# Tuning an antibody Fv against archaeal ribosomal protein eS17

The target, small ribosomal subunit protein eS17 from Archaea: MGNIYTKDIKRIVKEIYDRYKDEIKDDYNTNKQIVIRYVDVKSKKVRNRIAGYLTRYYKIMKEKETSPAEEKEEISEEI

The starting antibody Fv: VH: QVQLQQSGPRLVRPSQTLSLTCAISGDSVTNSFLYWSWIRQSPSRGLEWLGRTNFDDTPSNDYAVSVKSRITVNPDTSRNQFTLQLNSVTPEDTALYYCARSDTLVIPRHFEYWGQGTLVTVSS VL: QSALTQPASVSGSPGQSITISCTGTSSDIGGYDFVTWYQQHPDKAPKVLLYYVSSRPSGVSSRFSGSKSGNTASLTISGLQAEDQADYHCSSFTSGGTFVFGGGTKLTVL

A model of the two together, with the target as the first chain:
Amino acid sequence: MGNIYTKDIKRIVKEIYDRYKDEIKDDYNTNKQIVIRYVDVKSKKVRNRIAGYLTRYYKIMKEKETSPAEEKEEISEEI
Amino acid sequence: QVQLQQSGPRLVRPSQTLSLTCAISGDSVTNSFLYWSWIRQSPSRGLEWLGRTNFDDTPSNDYAVSVKSRITVNPDTSRNQFTLQLNSVTPEDTALYYCARSDTLVIPRHFEYWGQGTLVTVSS
Amino acid sequence: QSALTQPASVSGSPGQSITISCTGTSSDIGGYDFVTWYQQHPDKAPKVLLYYVSSRPSGVSSRFSGSKSGNTASLTISGLQAEDQADYHCSSFTSGGTFVFGGGTKLTVL
Repeated sequence: MGNIYTKDIKRIVKEIYDRYKDEIKDDYNTNKQIVIRYVDVKSKKVRNRIAGYLTRYYKIMKEKETSPAEEKEEISEEI
Repeated sequence: QVQLQQSGPRLVRPSQTLSLTCAISGDSVTNSFLYWSWIRQSPSRGLEWLGRTNFDDTPSNDYAVSVKSRITVNPDTSRNQFTLQLNSVTPEDTALYYCARSDTLVIPRHFEYWGQGTLVTVSS
Repeated sequence: QSALTQPASVSGSPGQSITISCTGTSSDIGGYDFVTWYQQHPDKAPKVLLYYVSSRPSGVSSRFSGSKSGNTASLTISGLQAEDQADYHCSSFTSGGTFVFGGGTKLTVL
């Protein structure tokens, strides 16, 4: 049992996020369709792993945008 | 450092099988995020993508329509290489053959790493 | 015949801008944004110049730019230099899961 997110999956997810973050949602099924559209991978297993990490990465990045430093109720920095 | 080193015969007779090998260093042919392709180039036809293989427990291949009936691309996991076999060649298969790697990256569906090229002449 | 159509040759003088076209169909250039341009000097393998229509890899001069309208992609080279004399190839991903190339364009710098 190793790391379920390989170096390659993390690299692909970061590229998707950087280029298409406005399309990404906190919804695995929506993000799976994003992966199908933009990633040239035939393996369903690999696509699902990418979609899973993309959803997790989105949550992490949105939490960083709403860090404690934004508790001054600055809504433009909250997601 | 990714490097692709080609080998194979430079002269093949008509109706025979053209066989080329591409040895990989700095990467693995079993990396399920990479595609390993063969591309050829001739003065009359320019660059022509022939086919590719992706390995995820088993090979999964795509081939150009023009050669689909004659081509096989095989990974060799024990030697970290992949091969081209093109059956029933004619003089029109004379070309400079390249192996190449592409990623499954979101945006670049292009060939970043190329072998040195092998000029294959098909002649009687 | 090449699946994508490029002019056979183009020429320009140092300092000028030139444009090379690449025309396909709705099944390749028209349907996807996966257009790549390669530069190829004599006796060398092709090198990626632009991908995703207009993106430049690290180390590629900003003098190289790309665009697409409908079924036609364009490579523009501004401030033409002697070292730009080379063959230029376009390629596209297709709806069939394959790749197609243009016939290539020989750029001569006068």

Numbering runs sequentially along each chain rather than by an antibody scheme. Binder residues are marked VH or VL, and unmarked residues belong to the target.

The site has a helical part, where charged Asp8, Arg11, Glu15 and Arg19 accompany Ile12, Ile16 and Tyr20, and a mostly looped stretch from Tyr38 to Ser43. In the starting design, CDR-H3 reaches both. All structures and binding effects described here are computed predictions, not laboratory measurements.

## 1. VH L105R

VH Leu105, in CDR-H3, rests against Arg11. In which direction does L105R shift affinity for the target?

Upward; predicted affinity rises. The arginine lies against Asp8 and forms a salt bridge with it, while VH Asp103 loses its bridge to Arg11. The new pairing plausibly outweighs the old one. This variant becomes the running best.

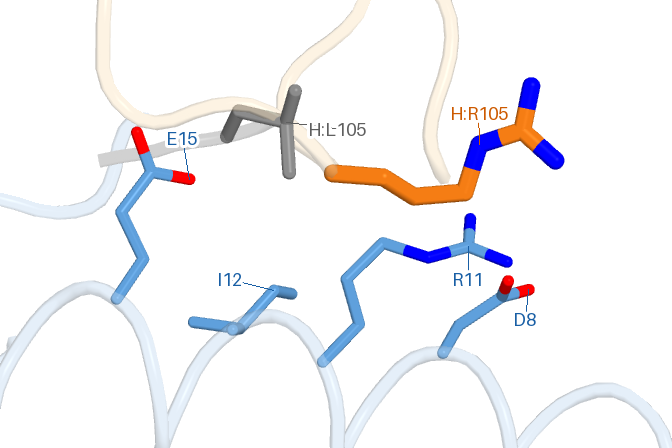
VH L105R, with the old side chain gray, the new one orange, and target Asp8, Arg11, Ile12 and Glu15 blue. Here and below, any dashes link polar atoms that lie close in one sampled model; the discussion ignores those that don't recur across predictions.

## 2. VH T104L

In the running best, VH Thr104 of CDR-H3 touches Asp40. Is there any binding penalty from T104L?

None is predicted, and no bonus either. Leucine keeps Asp40 and also reaches Ile12, Val39 and Val41, while other VH residues gain contacts with Lys42 and Ser43. The contacts do not explain why this broader footprint brings no benefit. Threonine stays.

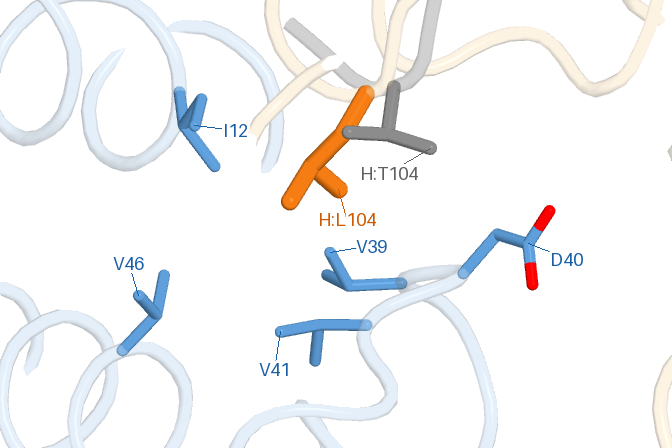
VH T104L with target Ile12, Val39, Asp40, Val41 and Val46.

## 3. VH T104N

Asparagine now replaces the same threonine beside Asp40. Is T104N likely to make the binder stickier?

No, it is predicted to be less sticky, and is set aside. The binder cannot be placed reliably on the target, so its new contacts are unknown. Since threonine and leucine both serve, the position may need some nonpolar surface, which asparagine's amide does not offer.

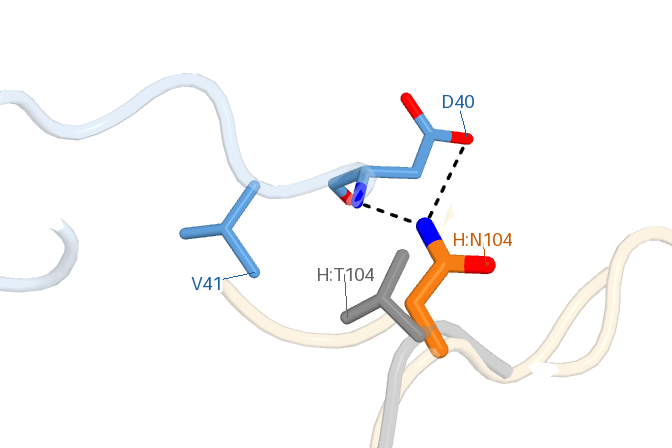
VH T104N with target Asp40 and Val41.

## 4. VH R105P

VH Arg105 holds its salt bridge to Asp8. Would the R105P variant be a stronger or a weaker candidate for binding?

Weaker, the prediction suggests, and no dependable binding arrangement emerges. Proline removes the charge and the backbone NH while restricting the loop's shape, any of which could matter. Arginine stays.

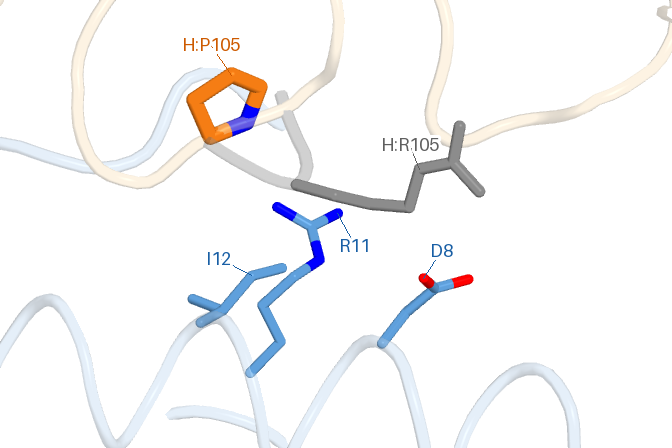
VH R105P with target Asp8, Arg11 and Ile12.

## 5. VH I107V

VH Ile107, in CDR-H3, sits against Glu15 and Ile16, and its backbone hydrogen-bonds to Glu15. Which way does I107V move affinity?

Downward; computed affinity drops, so isoleucine is retained. The variant's placement is too uncertain to read contacts from. Valine is similarly branched but one carbon smaller, which suggests that isoleucine's reach toward the helix matters.

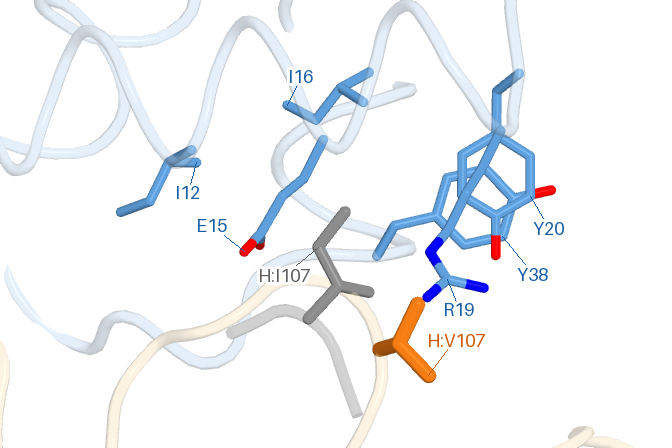
VH I107V with target Ile12, Glu15, Ile16, Arg19, Tyr20 and Tyr38.

## 6. VH R105K

Lysine keeps the positive charge with which VH Arg105 meets Asp8. Does R105K carry a binding penalty?

Yes, a predicted penalty, and the modelled complex is uncertain. Positive charge alone is apparently not enough: lysine's compact amine may be a poor substitute for the flat surface and hydrogen-bonding geometry of arginine's guanidinium. The running best stands.

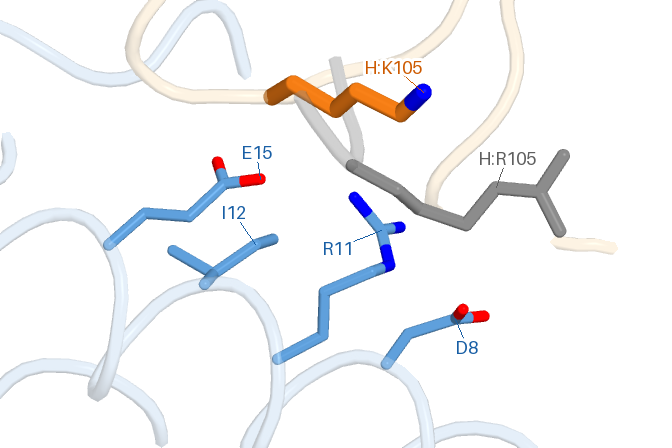
VH R105K with target Asp8, Arg11, Ile12 and Glu15.

## 7. VH R109P

VH Arg109, in CDR-H3, hydrogen-bonds to the backbone of Tyr38 and leans on Asp40. Is R109P likely to make the binder stickier?

Yes, stickier by prediction. Proline keeps the Asp40 contact but gives up the hydrogen bond, and VH Tyr35 loses its bond to the Asp40 backbone. Meanwhile VH Arg105 reaches Ile12, and the VH Ile107 backbone bonds to Arg19. Proline may steady CDR-H3 in a shape that suits the helix. The running best is now VH L105R+R109P.

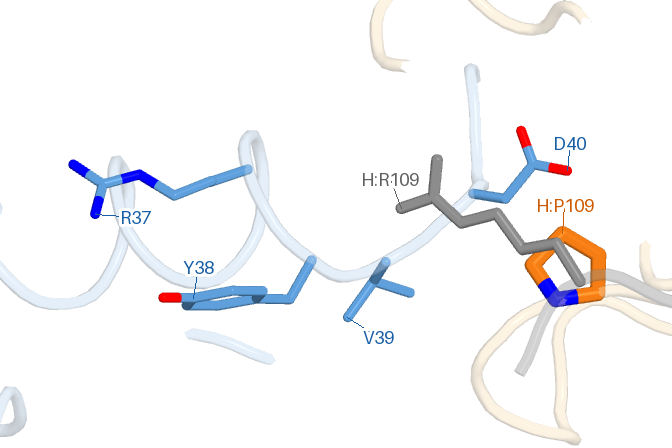
VH R109P with target Arg37, Tyr38, Val39 and Asp40.

## 8. VH R105L

VH Arg105 now touches Ile12 and bridges to Asp8, with the like charge of Arg11 nearby. Would restoring leucine make a stronger or a weaker candidate?

Neither; predicted binding seems equivalent, and arginine stays. Leucine touches Asp8 and bonds through its backbone to Arg11. VH Ile107 gains contact with Ile12, while VH Phe33 loses Asp8. With VH Pro109 present, the salt bridge appears dispensable, perhaps offset by the new contacts and relief from repulsion.

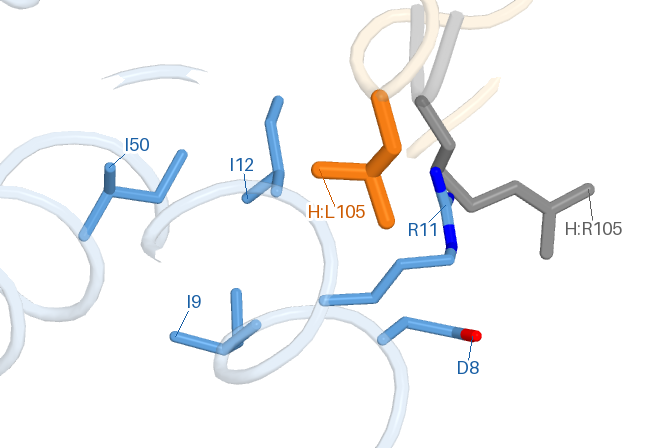
VH R105L with target Asp8, Ile9, Arg11 and Ile12.

## 9. VH F33L

VH Phe33, in CDR-H1, nestles among Tyr5, Asp8, Ile12 and Val46. In which direction does F33L shift affinity?

Neither direction; modelled affinity is about unchanged. Leucine contacts Ile4 instead, and the VH Arg105 backbone gains a hydrogen bond to Arg11. Another hydrophobic side chain can apparently compensate through different contacts. Phenylalanine is kept.

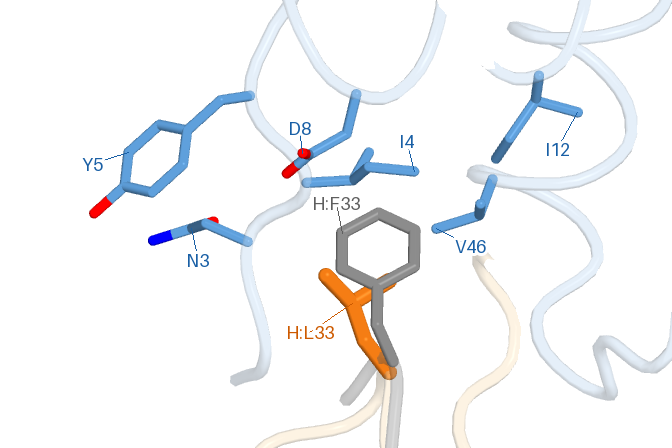
VH F33L with target Ile4, Tyr5, Asp8, Ile12 and Val46.

## 10. VL Y52R

VL Tyr52, in CDR-L2, lies against Arg19. Any binding penalty from Y52R?

None is computed, nor any bonus, so tyrosine stays. Arginine bridges to Glu15 but remains against positively charged Arg19. VL Asp33 gains packing and a hydrogen bond with Tyr20, while VH loses contacts with Val46 and Asp40 and its backbone bond to Arg19. The gains and losses plausibly cancel.

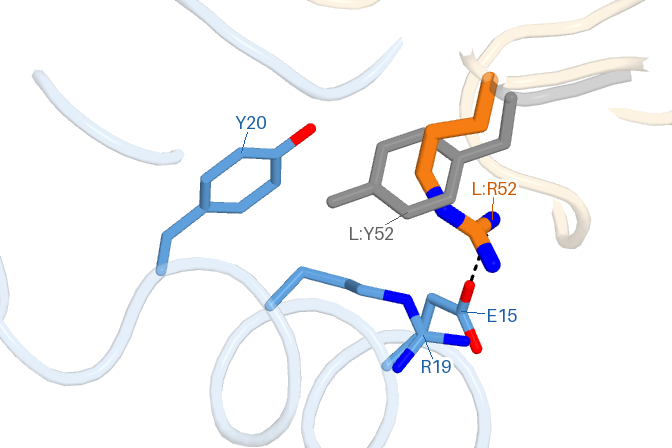
VL Y52R with target Glu15, Arg19 and Tyr20.

## 11. VH R105P alongside VH Pro109

Proline again replaces VH Arg105, which engages Asp8 and Ile12, this time in a loop carrying R109P. Is the binder likely to become stickier?

No, it is expected to be less sticky. The binder shifts, with the new proline meeting Ile12, Val39 and Val41 and making a backbone-to-backbone hydrogen bond with Asp40. VH Thr104 and VH Val106 pick up Glu15, but VH Thr104 and VH Pro109 leave Asp40, and VL Tyr32 leaves Arg37. Proline here seems to force a poorer fit, and is not kept.

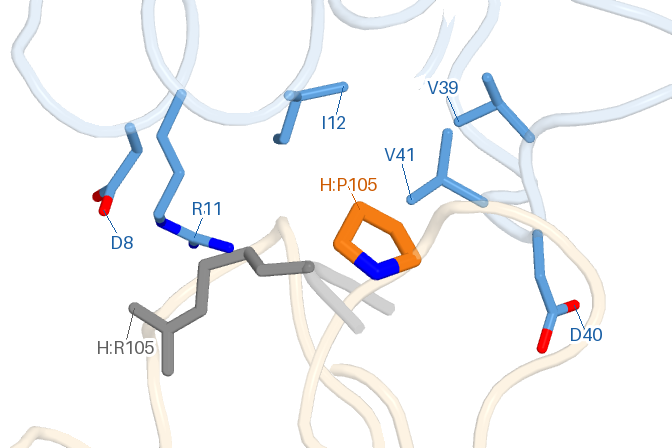
VH R105P with target Asp8, Arg11, Ile12, Val39, Asp40 and Val41.

## 12. VL F34L

VL Phe34, in CDR-L1, presses against Tyr38. Would the F34L variant be a stronger or a weaker candidate?

Far weaker, according to the prediction. Leucine only grazes Tyr20 and Tyr38. The broad aromatic ring probably supplies a fit that leucine cannot, though this local change may not explain the whole drop. Phenylalanine stays.

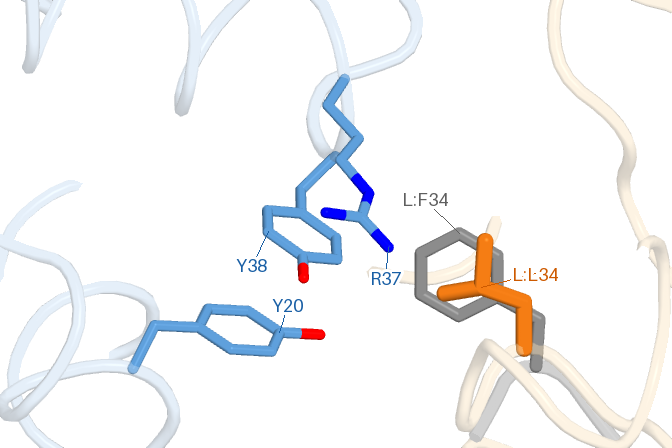
VL F34L with target Tyr20, Arg37 and Tyr38.

## 13. VH S32I

VH Ser32, in CDR-H1, hardly reaches Tyr5. Which way does S32I move affinity?

Upward; expected affinity rises. Isoleucine settles against Tyr5, although VH Tyr35 loses contact with Asp40. A larger nonpolar side chain probably covers the tyrosine ring better than serine does. S32I joins the running best.

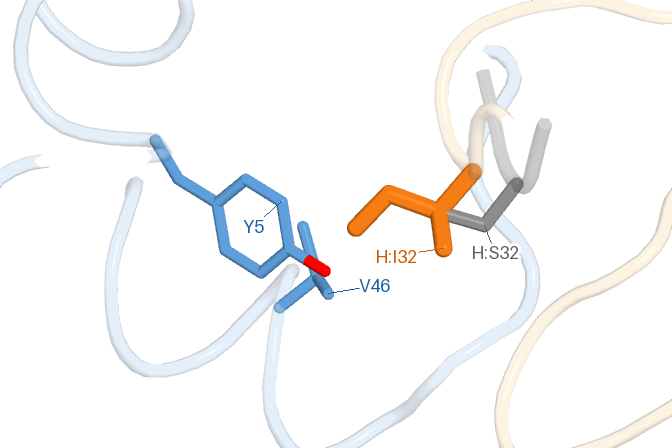
VH S32I with target Tyr5 and Val46.

## 14. VL G96A

VL Gly96, in CDR-L3, only brushes Lys42. Does G96A bring a binding penalty?

No predicted penalty, and no bonus. Alanine makes no consistent contact with the target, so its methyl group seems to have little to act on. Glycine remains.

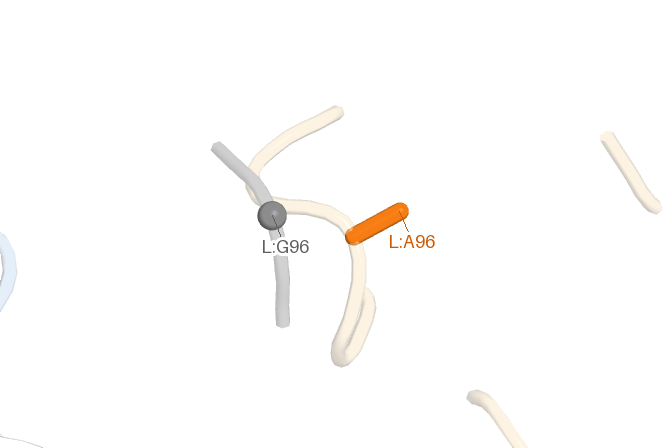
VL G96A, with no target residue close enough to be drawn.

## 15. VH V106R

VH Val106, in CDR-H3, makes only glancing contact with Arg11 and Glu15. Is V106R likely to make the binder stickier?

No, computed binding is much the same. The arginine sits near the like charge of Arg11 and forms no bridge to Glu15. This loosely engaged position may have room to absorb the change. Valine stays.

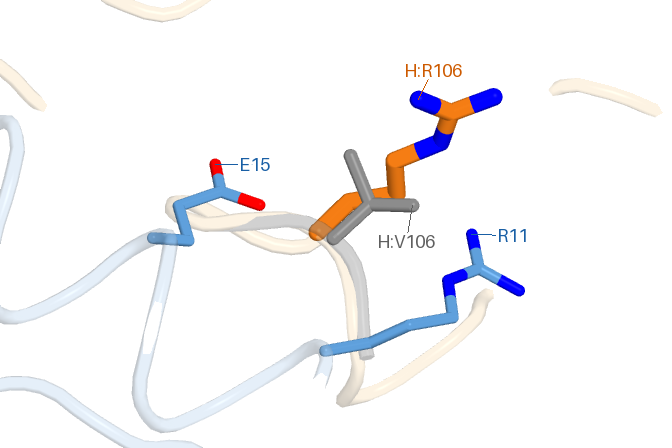
VH V106R with target Arg11 and Glu15.

## 16. VH F33N

VH Phe33 still contacts Tyr5, Asp8, Ile12 and Val46. Would F33N give a stronger or a weaker candidate?

A far weaker one in predicted binding, with no trustworthy placement on the target. Given that leucine is tolerated in an earlier background, the likely problem is the loss of hydrophobic bulk beside a largely nonpolar patch. The running best is unchanged.

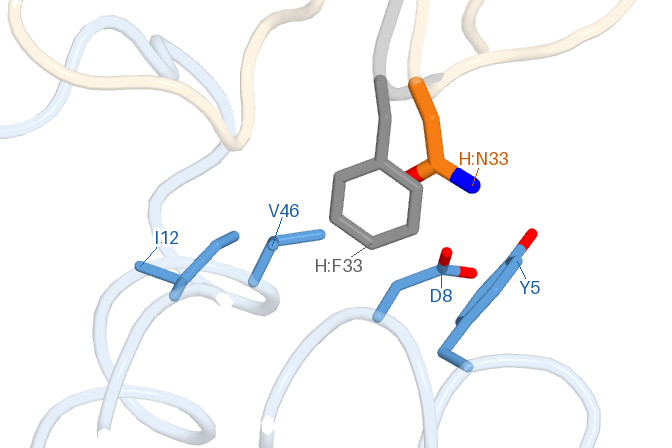
VH F33N laid onto the earlier design's pose, with target Tyr5, Asp8, Ile12 and Val46.

## 17. VL S55E

VL Ser55, in CDR-L2, is just within reach of Arg19. In which direction does S55E shift affinity?

Upward; predicted affinity rises. Glutamate forms a salt bridge with Arg19, and VH Ile107 gains packing against Arg19 and Tyr20. The longer, acidic side chain plausibly both complements Arg19 and holds it against CDR-H3. The substitution is kept.

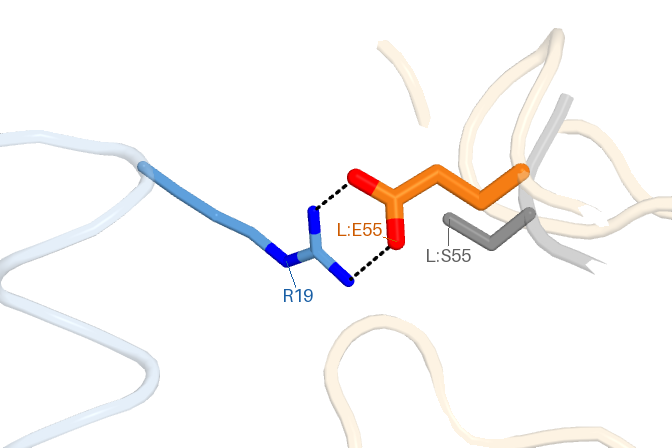
VL S55E with target Arg19.

## The final design and what the target wants

The best design overall combines VH S32I+L105R+R109P with VL S55E. It is predicted to bind far better than the starting design, and its interface is modelled with confidence.

Its sequence: VH: QVQLQQSGPRLVRPSQTLSLTCAISGDSVTNIFLYWSWIRQSPSRGLEWLGRTNFDDTPSNDYAVSVKSRITVNPDTSRNQFTLQLNSVTPEDTALYYCARSDTRVIPPHFEYWGQGTLVTVSS VL: QSALTQPASVSGSPGQSITISCTGTSSDIGGYDFVTWYQQHPDKAPKVLLYYVSERPSGVSSRFSGSKSGNTASLTISGLQAEDQADYHCSSFTSGGTFVFGGGTKLTVL

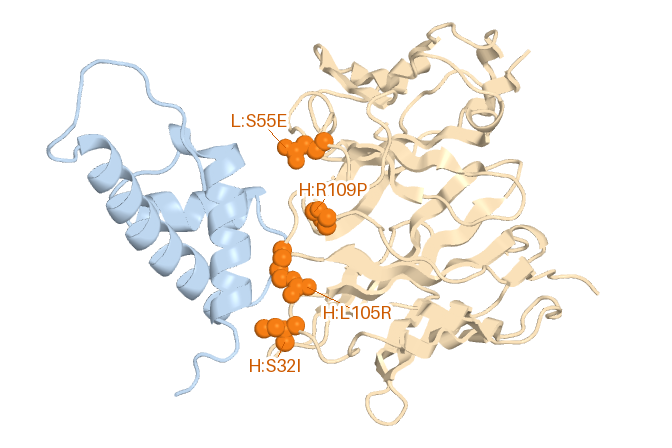
The final complex, with the target pale blue, the binder pale orange, and side chains that differ from the start as orange spheres.

The predictions favor hydrophobic side chains at several anchors: isoleucine at VH 32 against Tyr5, phenylalanine or leucine at VH 33, isoleucine at VH 107 along the helix from Glu15 to Tyr20, and phenylalanine at VL 34 against Tyr38. Beside Asp40, they favor proline at VH 109 and accept threonine or leucine at VH 104.

Charge appears useful where it finds a well-placed partner, as VL Glu55 does with Arg19. VH Arg105 pairs with Asp8, though leucine does about as well once VH Pro109 is present. VH Arg52 with Asp40 and VH Asp62 with Lys42 form salt bridges in both the starting and final designs, but no variant tests them.

The predictions argue against asparagine at VH 33 or VH 104, proline or lysine at VH 105, valine at VH 107 and leucine at VL 34. They also show no reward for arginine at VL 52 or VH 106, where it lands beside one of the target's own arginines.